Mutational analysis of a minibinder against a bacterial four-helix bundle protein

The site on this bacterial four-helix bundle protein posed a problem of mixed chemistry. Its helices presented aliphatic and aromatic side chains interspersed with acids and lysines, so a partner had to cover nonpolar surface while accommodating charges of both signs. The starting design was a 76-residue minibinder with two helices. All structures and binding outcomes described here were computational predictions, and none came from an assay.

Target sequence: MKEQLKKSTKLFAHDCVKFTELLPSTYLGNHIKGQLIRCSTSVVANYRATCMTQSKASFVANISIVIEEVYESNFWLEFALDENLIQKEKAEYLLKESS

Starting binder sequence: SEEELEEEEEEIEEMLKRIINKNIEMTRGMMSGGLSPEPAKRLNEEFRSEMKKALKLLKEAVELEEEEEEEEEEEE

Predicted starting complex, target first:
Amino acid sequence: MKEQLKKSTKLFAHDCVKFTELLPSTYLGNHIKGQLIRCSTSVVANYRATCMTQSKASFVANISIVIEEVYESNFWLEFALDENLIQKEKAEYLLKESS
Amino acid sequence: SEEELEEEEEEIEEMLKRIINKNIEMTRGMMSGGLSPEPAKRLNEEFRSEMKKALKLLKEAVELEEEEEEEEEEEE
Repeated sequence: MKEQLKKSTKLFAHDCVKFTELLPSTYLGNHIKGQLIRCSTSVVANYRATCMTQSKASFVANISIVIEEVYESNFWLEFALDENLIQKEKAEYLLKESS
Repeated sequence: SEEELEEEEEEIEEMLKRIINKNIEMTRGMMSGGLSPEPAKRLNEEFRSEMKKALKLLKEAVELEEEEEEEEEEEE
């Protein structure tokens, strides 16, 4: 379980970094980019800290932070979608390059 | 009770696994530009449902821990 979560939390953070490349270089786009990178990488760091805890209280405290950052990451993704900030031309280009 | 601790931690980690996977699915759908309205609505509903469960369970655990610490400090 812990190794799966270390992998999936890191994968999510990398996906968020790729996603932010689709955002415009406007004030709002740059704000969301910074927030997404901050909270998604915080998920990784805090989950790994959770794996090193030696008490139930420490486990609960650390994993609560992880879950809150996952929730905030989802908010920023949703907000970018709501504001129509995803540059579809960049998304189509990235898909062709990965095939 | 060690077994009970491991079961509780596994339950919490299973919930985390599910919400992380929902976020990955949503992120990749949005990057592909092909996330249609119905799959996107379903993913958001599933994510929020799992998140509510996780946050409620963790909030209760955190509140119990904080209440115990406050009672000890007030008595000292």

Each mutant was compared with the parent, meaning the best design up to that point. Residues spelled out in full belong to the binder, and those in three-letter form belong to the target unless marked otherwise.

1. The first mutation was glutamate 65 to isoleucine, at a second-helix position that rested against the target's Ala57. According to the prediction, the mutant bound better than the starting design, and it became the parent. Isoleucine kept that contact and reached Val60, probably because a hydrocarbon suited these nonpolar neighbours better than a carboxylate.

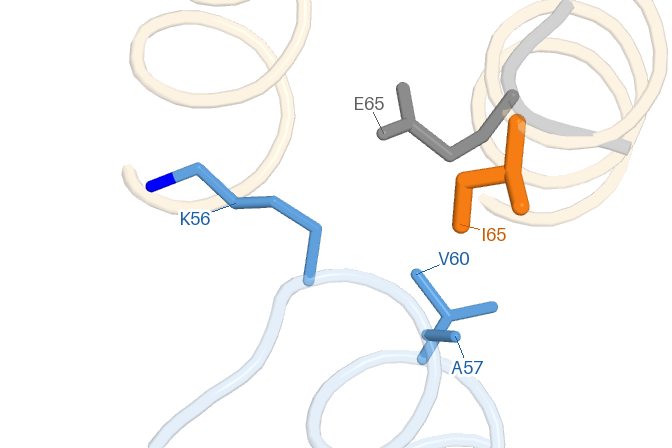
Glutamate 65 to isoleucine near Lys56, Ala57 and Val60, with the old side chain gray, the new one orange and the target's residues blue. Only one of the repeated predictions is pictured each time, with dashes for its possible hydrogen bonds; the discussion ignores those that don't recur across predictions.

2. Four mutations were combined: lysine 17 to tyrosine, asparagine 23 to glutamate, threonine 27 to valine and alanine 54 to isoleucine. The lysine had hydrogen-bonded to Gln4, the asparagine to Asn74 and the Val70 backbone; the threonine had touched Asp15 and Phe19, and the alanine had grazed Ile67. In their presence, predicted binding was enhanced, and all were carried forward. Tyrosine covered Met1, Gln4, Leu5 and Ser8, glutamate kept the Asn74 bond, valine met Phe12, Asp15, Cys16 and Leu77, and isoleucine settled against Ile67. Broader nonpolar packing plausibly helped, although no mutation could be credited alone.

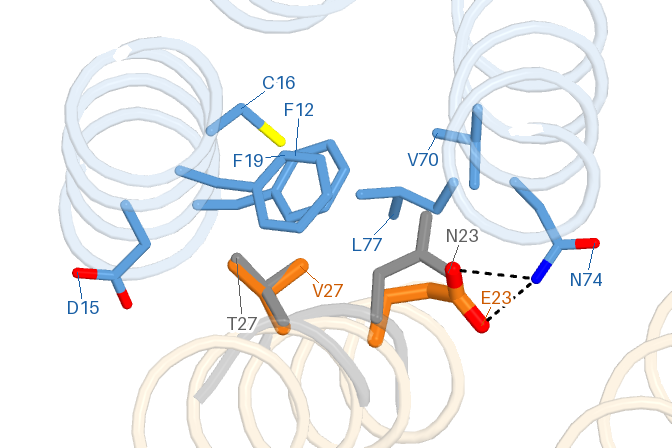
Threonine 27 to valine and asparagine 23 to glutamate among Phe12, Asp15, Asn74 and Leu77.

3. Methionine 26 to arginine, alanine 40 to arginine and alanine 61 to leucine replaced residues that only brushed the target, respectively around Glu78, Leu81 and Val60. The mutant was predicted to associate more readily and became the parent. Both arginines formed salt bridges with Glu78, arginine 40 also engaged Asp82 and Leu81, and leucine lay against Phe59 and Val60. Charge pairing and added packing could each have contributed.

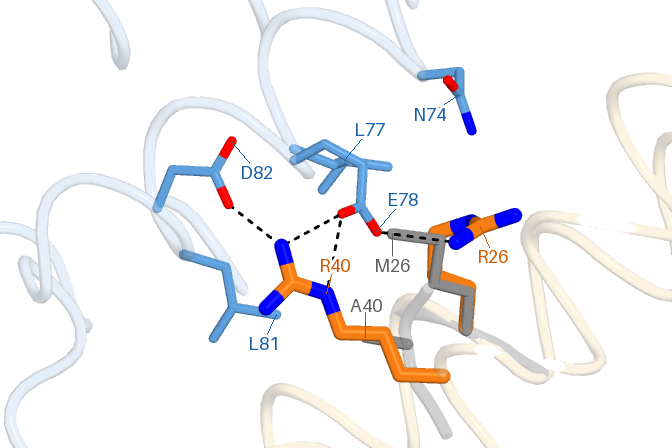
Methionine 26 to arginine and alanine 40 to arginine beside Glu78, Leu81 and Asp82.

4. Isoleucine 12 to valine, glutamate 13 to lysine, asparagine 44 to aspartate and phenylalanine 47 to tryptophan were introduced together. Isoleucine and asparagine had been marginal; glutamate had bonded to Lys2 and Tyr47, and phenylalanine had contacted Val70, Tyr71 and Asn74. The computed result was a large regression. The binder shifted, lysine touched only Phe59, tryptophan lost Val70, and aspartate lay near Glu78, where repulsion may have added to the cost.

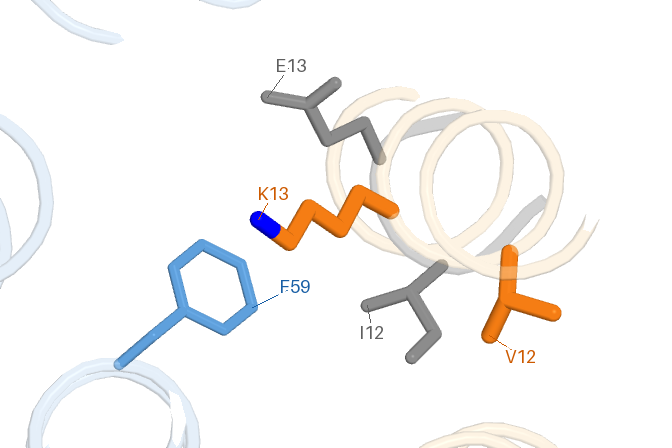
Glutamate 13 to lysine and isoleucine 12 to valine near Phe59.

5. The next mutant carried glutamate 2 to lysine, glutamate 6 to arginine, leucine 16 to alanine and arginine 40 to lysine. Glutamate 2 had paired with Lys56, which glutamate 6 grazed; leucine had touched Leu5 and Val66, and arginine had bridged Glu78 and Asp82. By prediction, it bound far worse than the parent. The new bases at positions 2 and 6 made no stable contact, alanine scarcely reached the target, and lysine 40 lost Glu78. Weaker charge complementarity and an underfilled interface were both plausible causes.

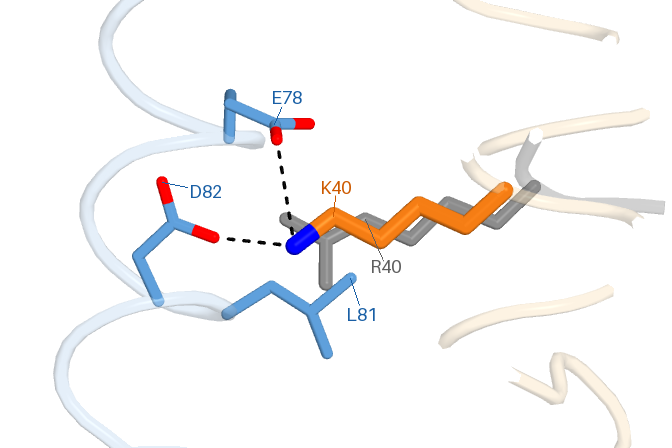
Arginine 40 to lysine beside Glu78, Leu81 and Asp82.

6. Leucine 5 to glutamate, glutamate 13 to methionine, phenylalanine 47 to serine and isoleucine 54 to phenylalanine altered residues that had contacted Lys56, Lys2, Tyr71 and Ile67, respectively. With these mutations, modelled binding was diminished. Glutamate 5 disengaged, methionine touched only Phe59, and serine hardly reached Tyr71. Phenylalanine 54 added Ile63, apparently too little to offset the lost packing.

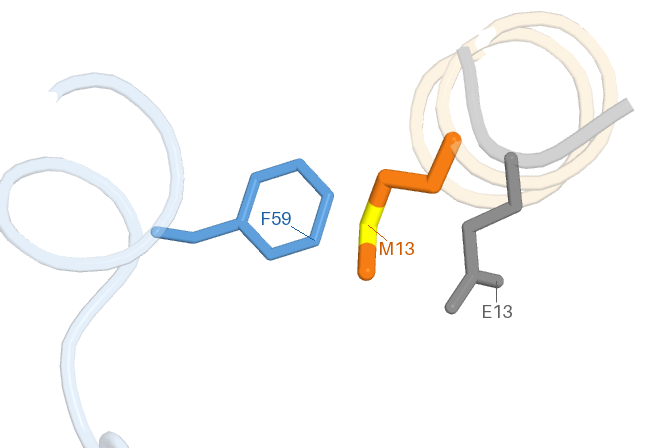
Glutamate 13 to methionine near Phe59.

7. Leucine 5 to arginine was combined with glutamate 23 to glutamine and arginine 28 to lysine, at positions engaging Lys56, Asn74 and Asp15, respectively. The mutant was expected to associate less readily than the parent. The binder moved, arginine 5 found no partner, and glutamine lost the Asn74 bond. Lysine preserved the Asp15 salt bridge, suggesting that the cost lay mainly in the other two mutations.

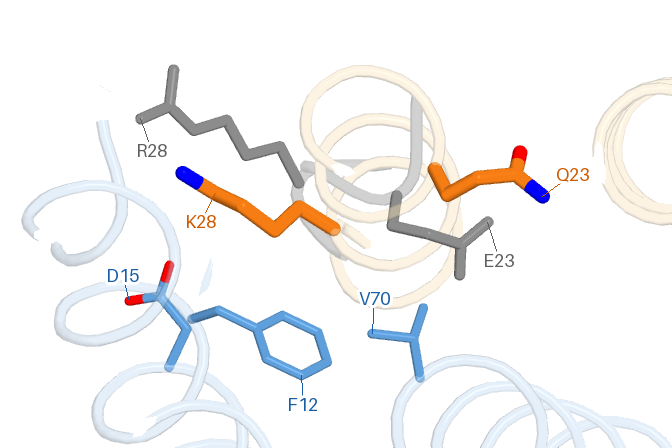
Arginine 28 to lysine and glutamate 23 to glutamine near Phe12, Asp15 and Val70.

8. Glutamate 76 to glutamine altered the binder's last residue, which had no lasting contact with the target. The prediction showed essentially no change, and the parent was retained. Glutamine also stayed clear, so this charge probably mattered little.

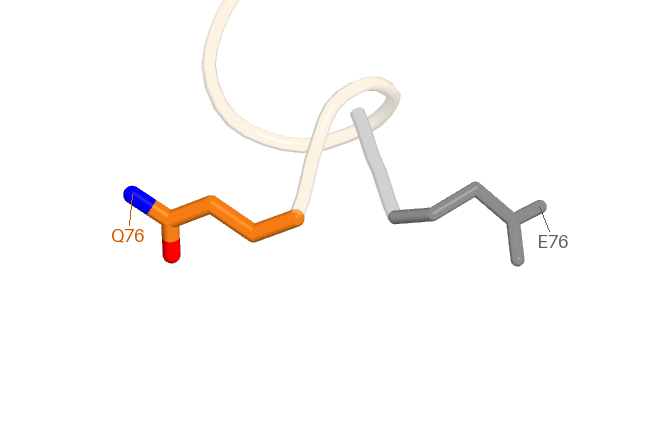
Glutamate 76 to glutamine, with no target residue close enough to draw.

9. Leucine 5 to arginine was joined by glycine 33 to leucine, leucine 58 to valine and isoleucine 65 to leucine. In the parent, positions 5 and 65 touched Lys56, position 58 touched Val60 and Ser64, and the loop glycine touched nothing. According to the prediction, this mutant bound far worse. The binder shifted, arginine again left Lys56, and valine only skimmed the surface; leucine 65 kept its contact and leucine 33 made none. Lost packing on both helices may have been responsible.

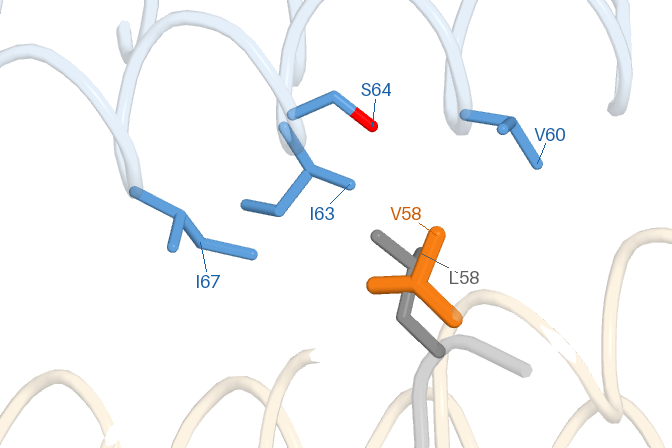
Leucine 58 to valine near Val60, Ile63, Ser64 and Ile67.

10. Leucine 5 to valine was tested alone, at the binder position lying against Lys56. In its presence, predicted binding was sharply diminished. Valine made no stable contact, the binder shifted, and the salt bridges from glutamate 2 to Lys56 and glutamate 13 to Lys2 disappeared. Since glutamate and arginine had also lost the contact, the position seemed to require both leucine's reach and its nonpolar character.

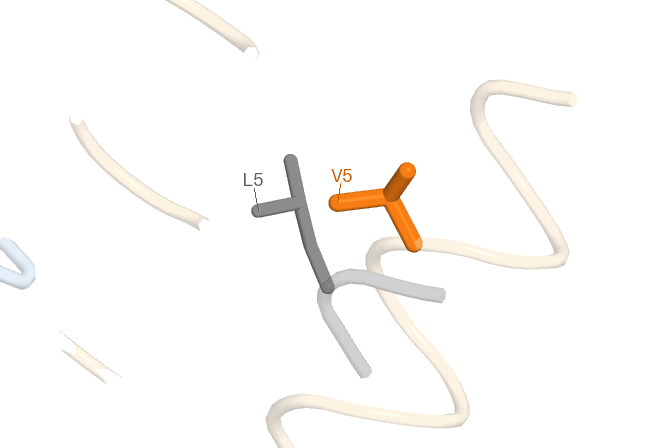
Leucine 5 to valine, with no target residue close enough to draw.

11. Glutamate 13 to leucine replaced a residue that bonded to Lys2 and Tyr47 and touched the target's Leu5 and Phe59. The mutant was predicted to associate about as readily as the parent, which was kept. Leucine gave up both polar bonds but lay against Lys2, Leu5 and Phe59, so nonpolar packing apparently compensated.

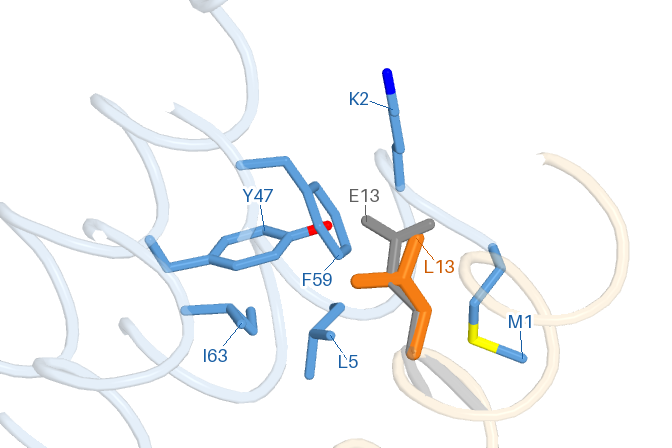
Glutamate 13 to leucine among Lys2, Leu5, Tyr47 and Phe59.

12. Isoleucine 20 to leucine, arginine 40 to glutamate and phenylalanine 47 to methionine changed residues facing Ser8 and Thr9, Glu78 and Asp82, and Val70 and Tyr71, respectively. The modelled outcome was a large regression. Leucine added Phe12, but glutamate formed no salt bridge, methionine only grazed Asn74, and arginine 26 lost Glu78. An acid facing acids and the missing aromatic ring were the likeliest liabilities.

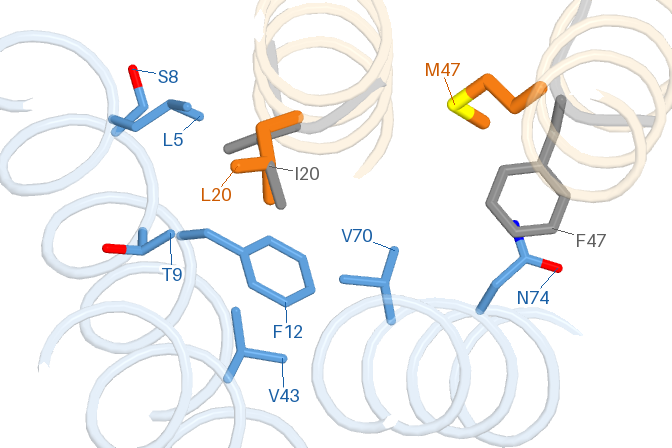
Isoleucine 20 to leucine and phenylalanine 47 to methionine near Ser8, Thr9, Phe12 and Asn74.

13. Glutamate 13 to arginine, isoleucine 20 to threonine and arginine 40 to isoleucine replaced the partners of Lys2, of Ser8 and Thr9, and of Glu78 and Asp82. The prediction had this mutant binding far worse than the parent. No reliable binding arrangement emerged, so contacts could not explain the result.

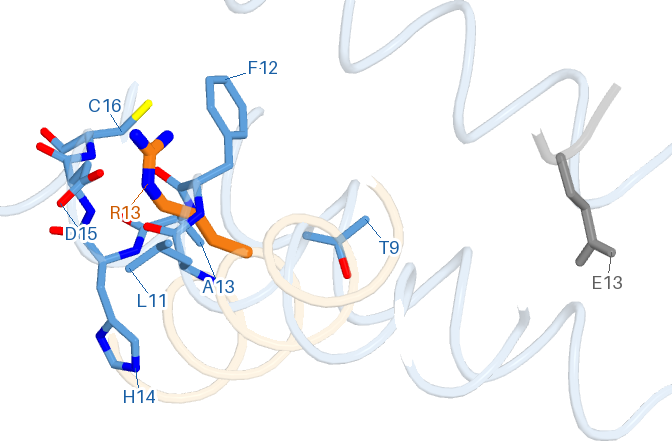
Glutamate 13 to arginine, laid onto the parent's pose, near Phe12, His14 and Asp15.

14. Glutamate 9 to serine, glutamate 13 to leucine, arginine 26 to serine and arginine 28 to methionine replaced residues salt-bridged to Lys56, Lys2, Glu78 and Asp15, respectively. With these mutations, computed binding was reduced. All four bridges vanished, although glutamate 6 picked up Lys56. Because leucine 13 had been neutral alone, the other three probably accounted for the decline.

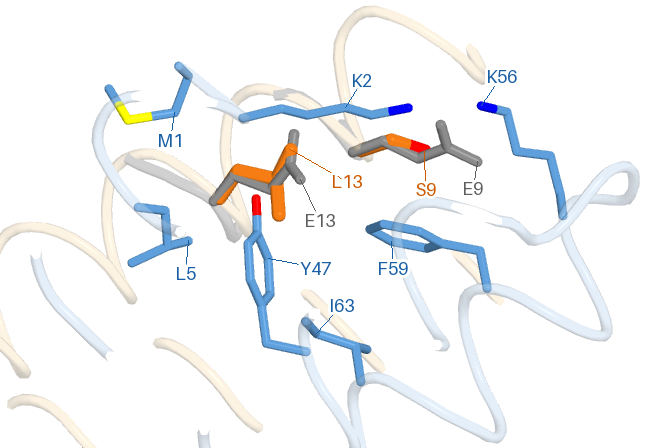
Glutamate 13 to leucine and glutamate 9 to serine near Lys2, Lys56 and Phe59.

15. Glutamate 2 to aspartate, leucine 16 to phenylalanine, isoleucine 54 to valine and leucine 55 to glutamate were combined. The original residues had, in order, paired with Lys56, touched Leu5 and Val66, rested on Ile67 and grazed Ile67. The mutant was expected to associate less readily. Phenylalanine added Val70, valine kept Ile67 and glutamate 55 hydrogen-bonded to Tyr71, but aspartate lost Lys56 and isoleucine 20 left Ser8 and Thr9. The bulkier ring may have disturbed neighbouring packing.

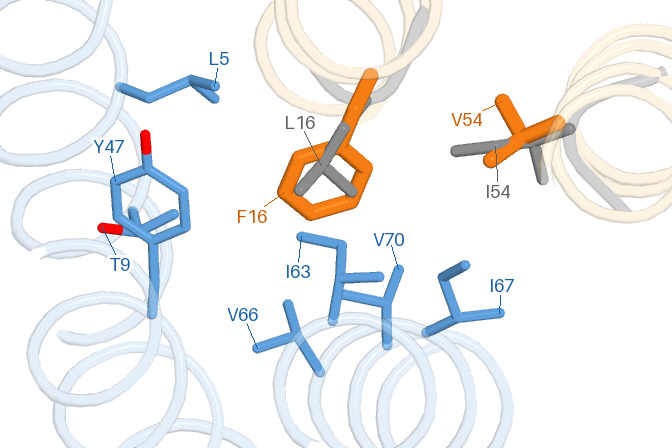
Leucine 16 to phenylalanine and isoleucine 54 to valine near Leu5, Val66, Ile67 and Val70.

16. Glutamate 68 to leucine changed a second-helix residue with no persistent target contact. The prediction indicated no appreciable change, and the parent stood. Leucine likewise touched nothing, presumably lying outside the interface.

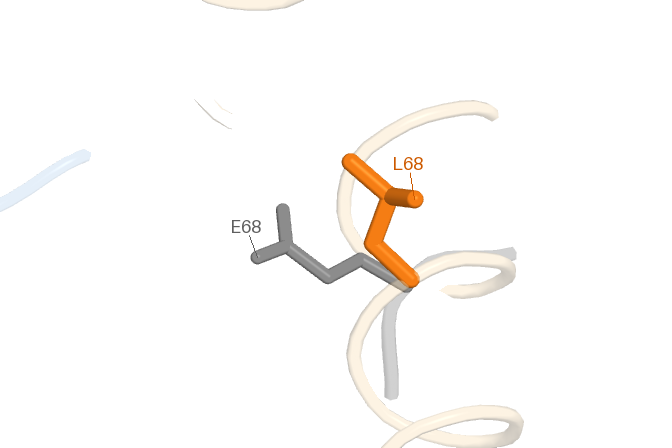
Glutamate 68 to leucine, with no target residue close enough to draw.

17. Glutamate 13 to isoleucine, leucine 16 to threonine and asparagine 44 to arginine altered residues that had bonded to Lys2 and Tyr47, touched Leu5 and Val66, and brushed Glu78, respectively. According to the prediction, the mutant bound far worse. Arginine bridged Glu78 and Asp82, but the binder shifted, leaving isoleucine on Lys56 and Phe59 and threonine on Phe59. The new salt bridges apparently could not compensate for the rearranged first helix.

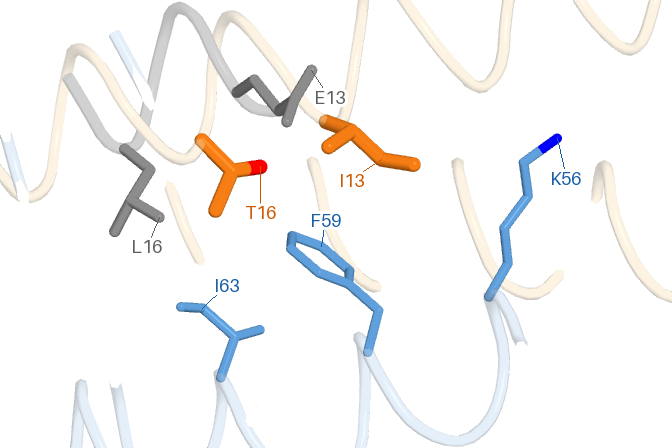
Glutamate 13 to isoleucine and leucine 16 to threonine near Lys56, Phe59 and Ile63.

18. Glutamate 6 to alanine, valine 27 to phenylalanine and leucine 58 to alanine were made together. Glutamate had grazed Lys56, valine had touched Asp15, Cys16 and Leu77, and leucine had covered Val60 and Ser64. In their presence, predicted binding was diminished. Phenylalanine exchanged Cys16 and Leu77 for Phe19, and neither alanine made firm contact, suggesting excess bulk at position 27, too little at 58, or both.

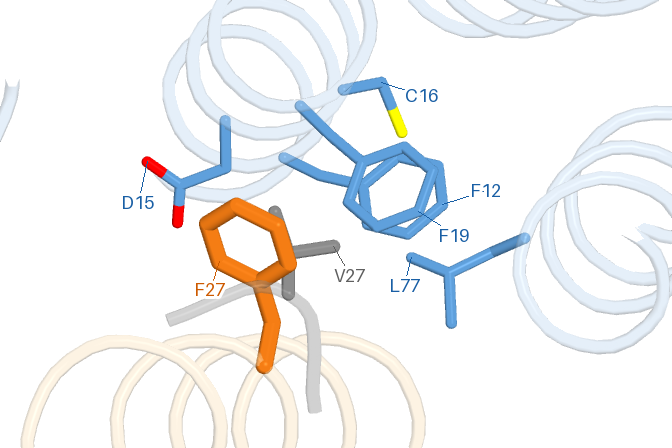
Valine 27 to phenylalanine among Asp15, Cys16, Phe19 and Leu77.

19. Glutamate 2 to proline, leucine 16 to aspartate, leucine 58 to glutamate and isoleucine 65 to leucine changed both partners of Lys56 named here and the leucines covering Val66 and Val60. The mutant was predicted to associate far less readily, and it could not be placed with confidence. There were no contacts to interpret, although burying two carboxylates against nonpolar surface would probably have been costly.

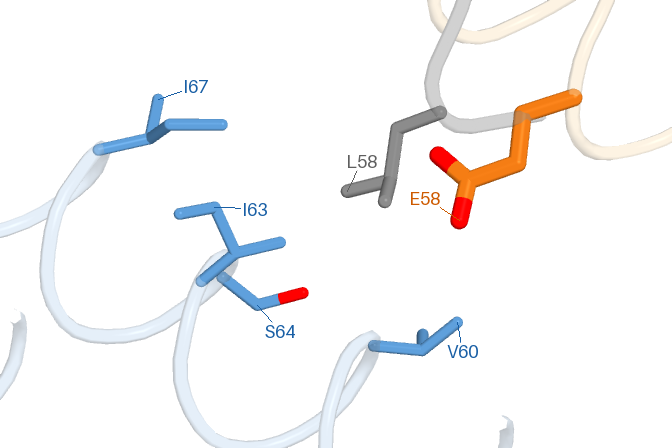
Leucine 58 to glutamate, laid onto the parent's pose, near Val60, Ile63, Ser64 and Ile67.

The best design overall was mutant 3, which carried the eight mutations of the first three mutants. It was predicted to bind far better than the starting design, with a confidently modelled interface.

Final binder sequence: SEEELEEEEEEIEEMLYRIINKEIERVRGMMSGGLSPEPRKRLNEEFRSEMKKILKLLKELVELIEEEEEEEEEEE

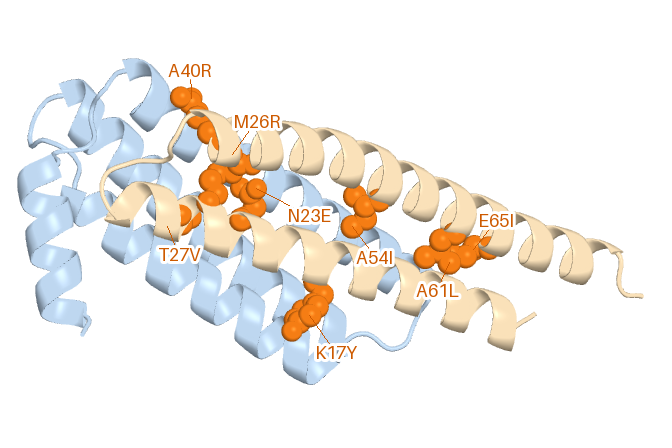
The final complex, with the target pale blue, the binder pale orange and side chains differing from the start as orange spheres.

The predictions favored a long nonpolar interface flanked by complementary charges. On the first helix, they favored leucine 5 against Lys56, the clearest individual requirement, followed by leucine 16, tyrosine 17, isoleucine 20 and a compact valine 27, with methionines 30 and 31 covering Phe19. On the second, they favored phenylalanine 47 against Val70 and Tyr71, and aliphatic side chains at 54, 58, 61 and 65 along the surface from Ile67 to Lys56. The preferred polar pattern placed glutamates 2 and 9 near Lys56, glutamate 23 at Asn74, arginine 28 at Asp15, and arginines 26 and 40 at the Glu78 and Asp82 patch. Position 13 accepted glutamate or leucine, and single mutations at 68 and 76 made little difference.

Most of these preferences were inferred from combined mutations and remained tentative. With that reservation, the predictions argued against shortening or charging the packing leucines, adding bulk at 16 or 27, replacing phenylalanine 47, and setting acids opposite the target's acids or bases opposite its lysines.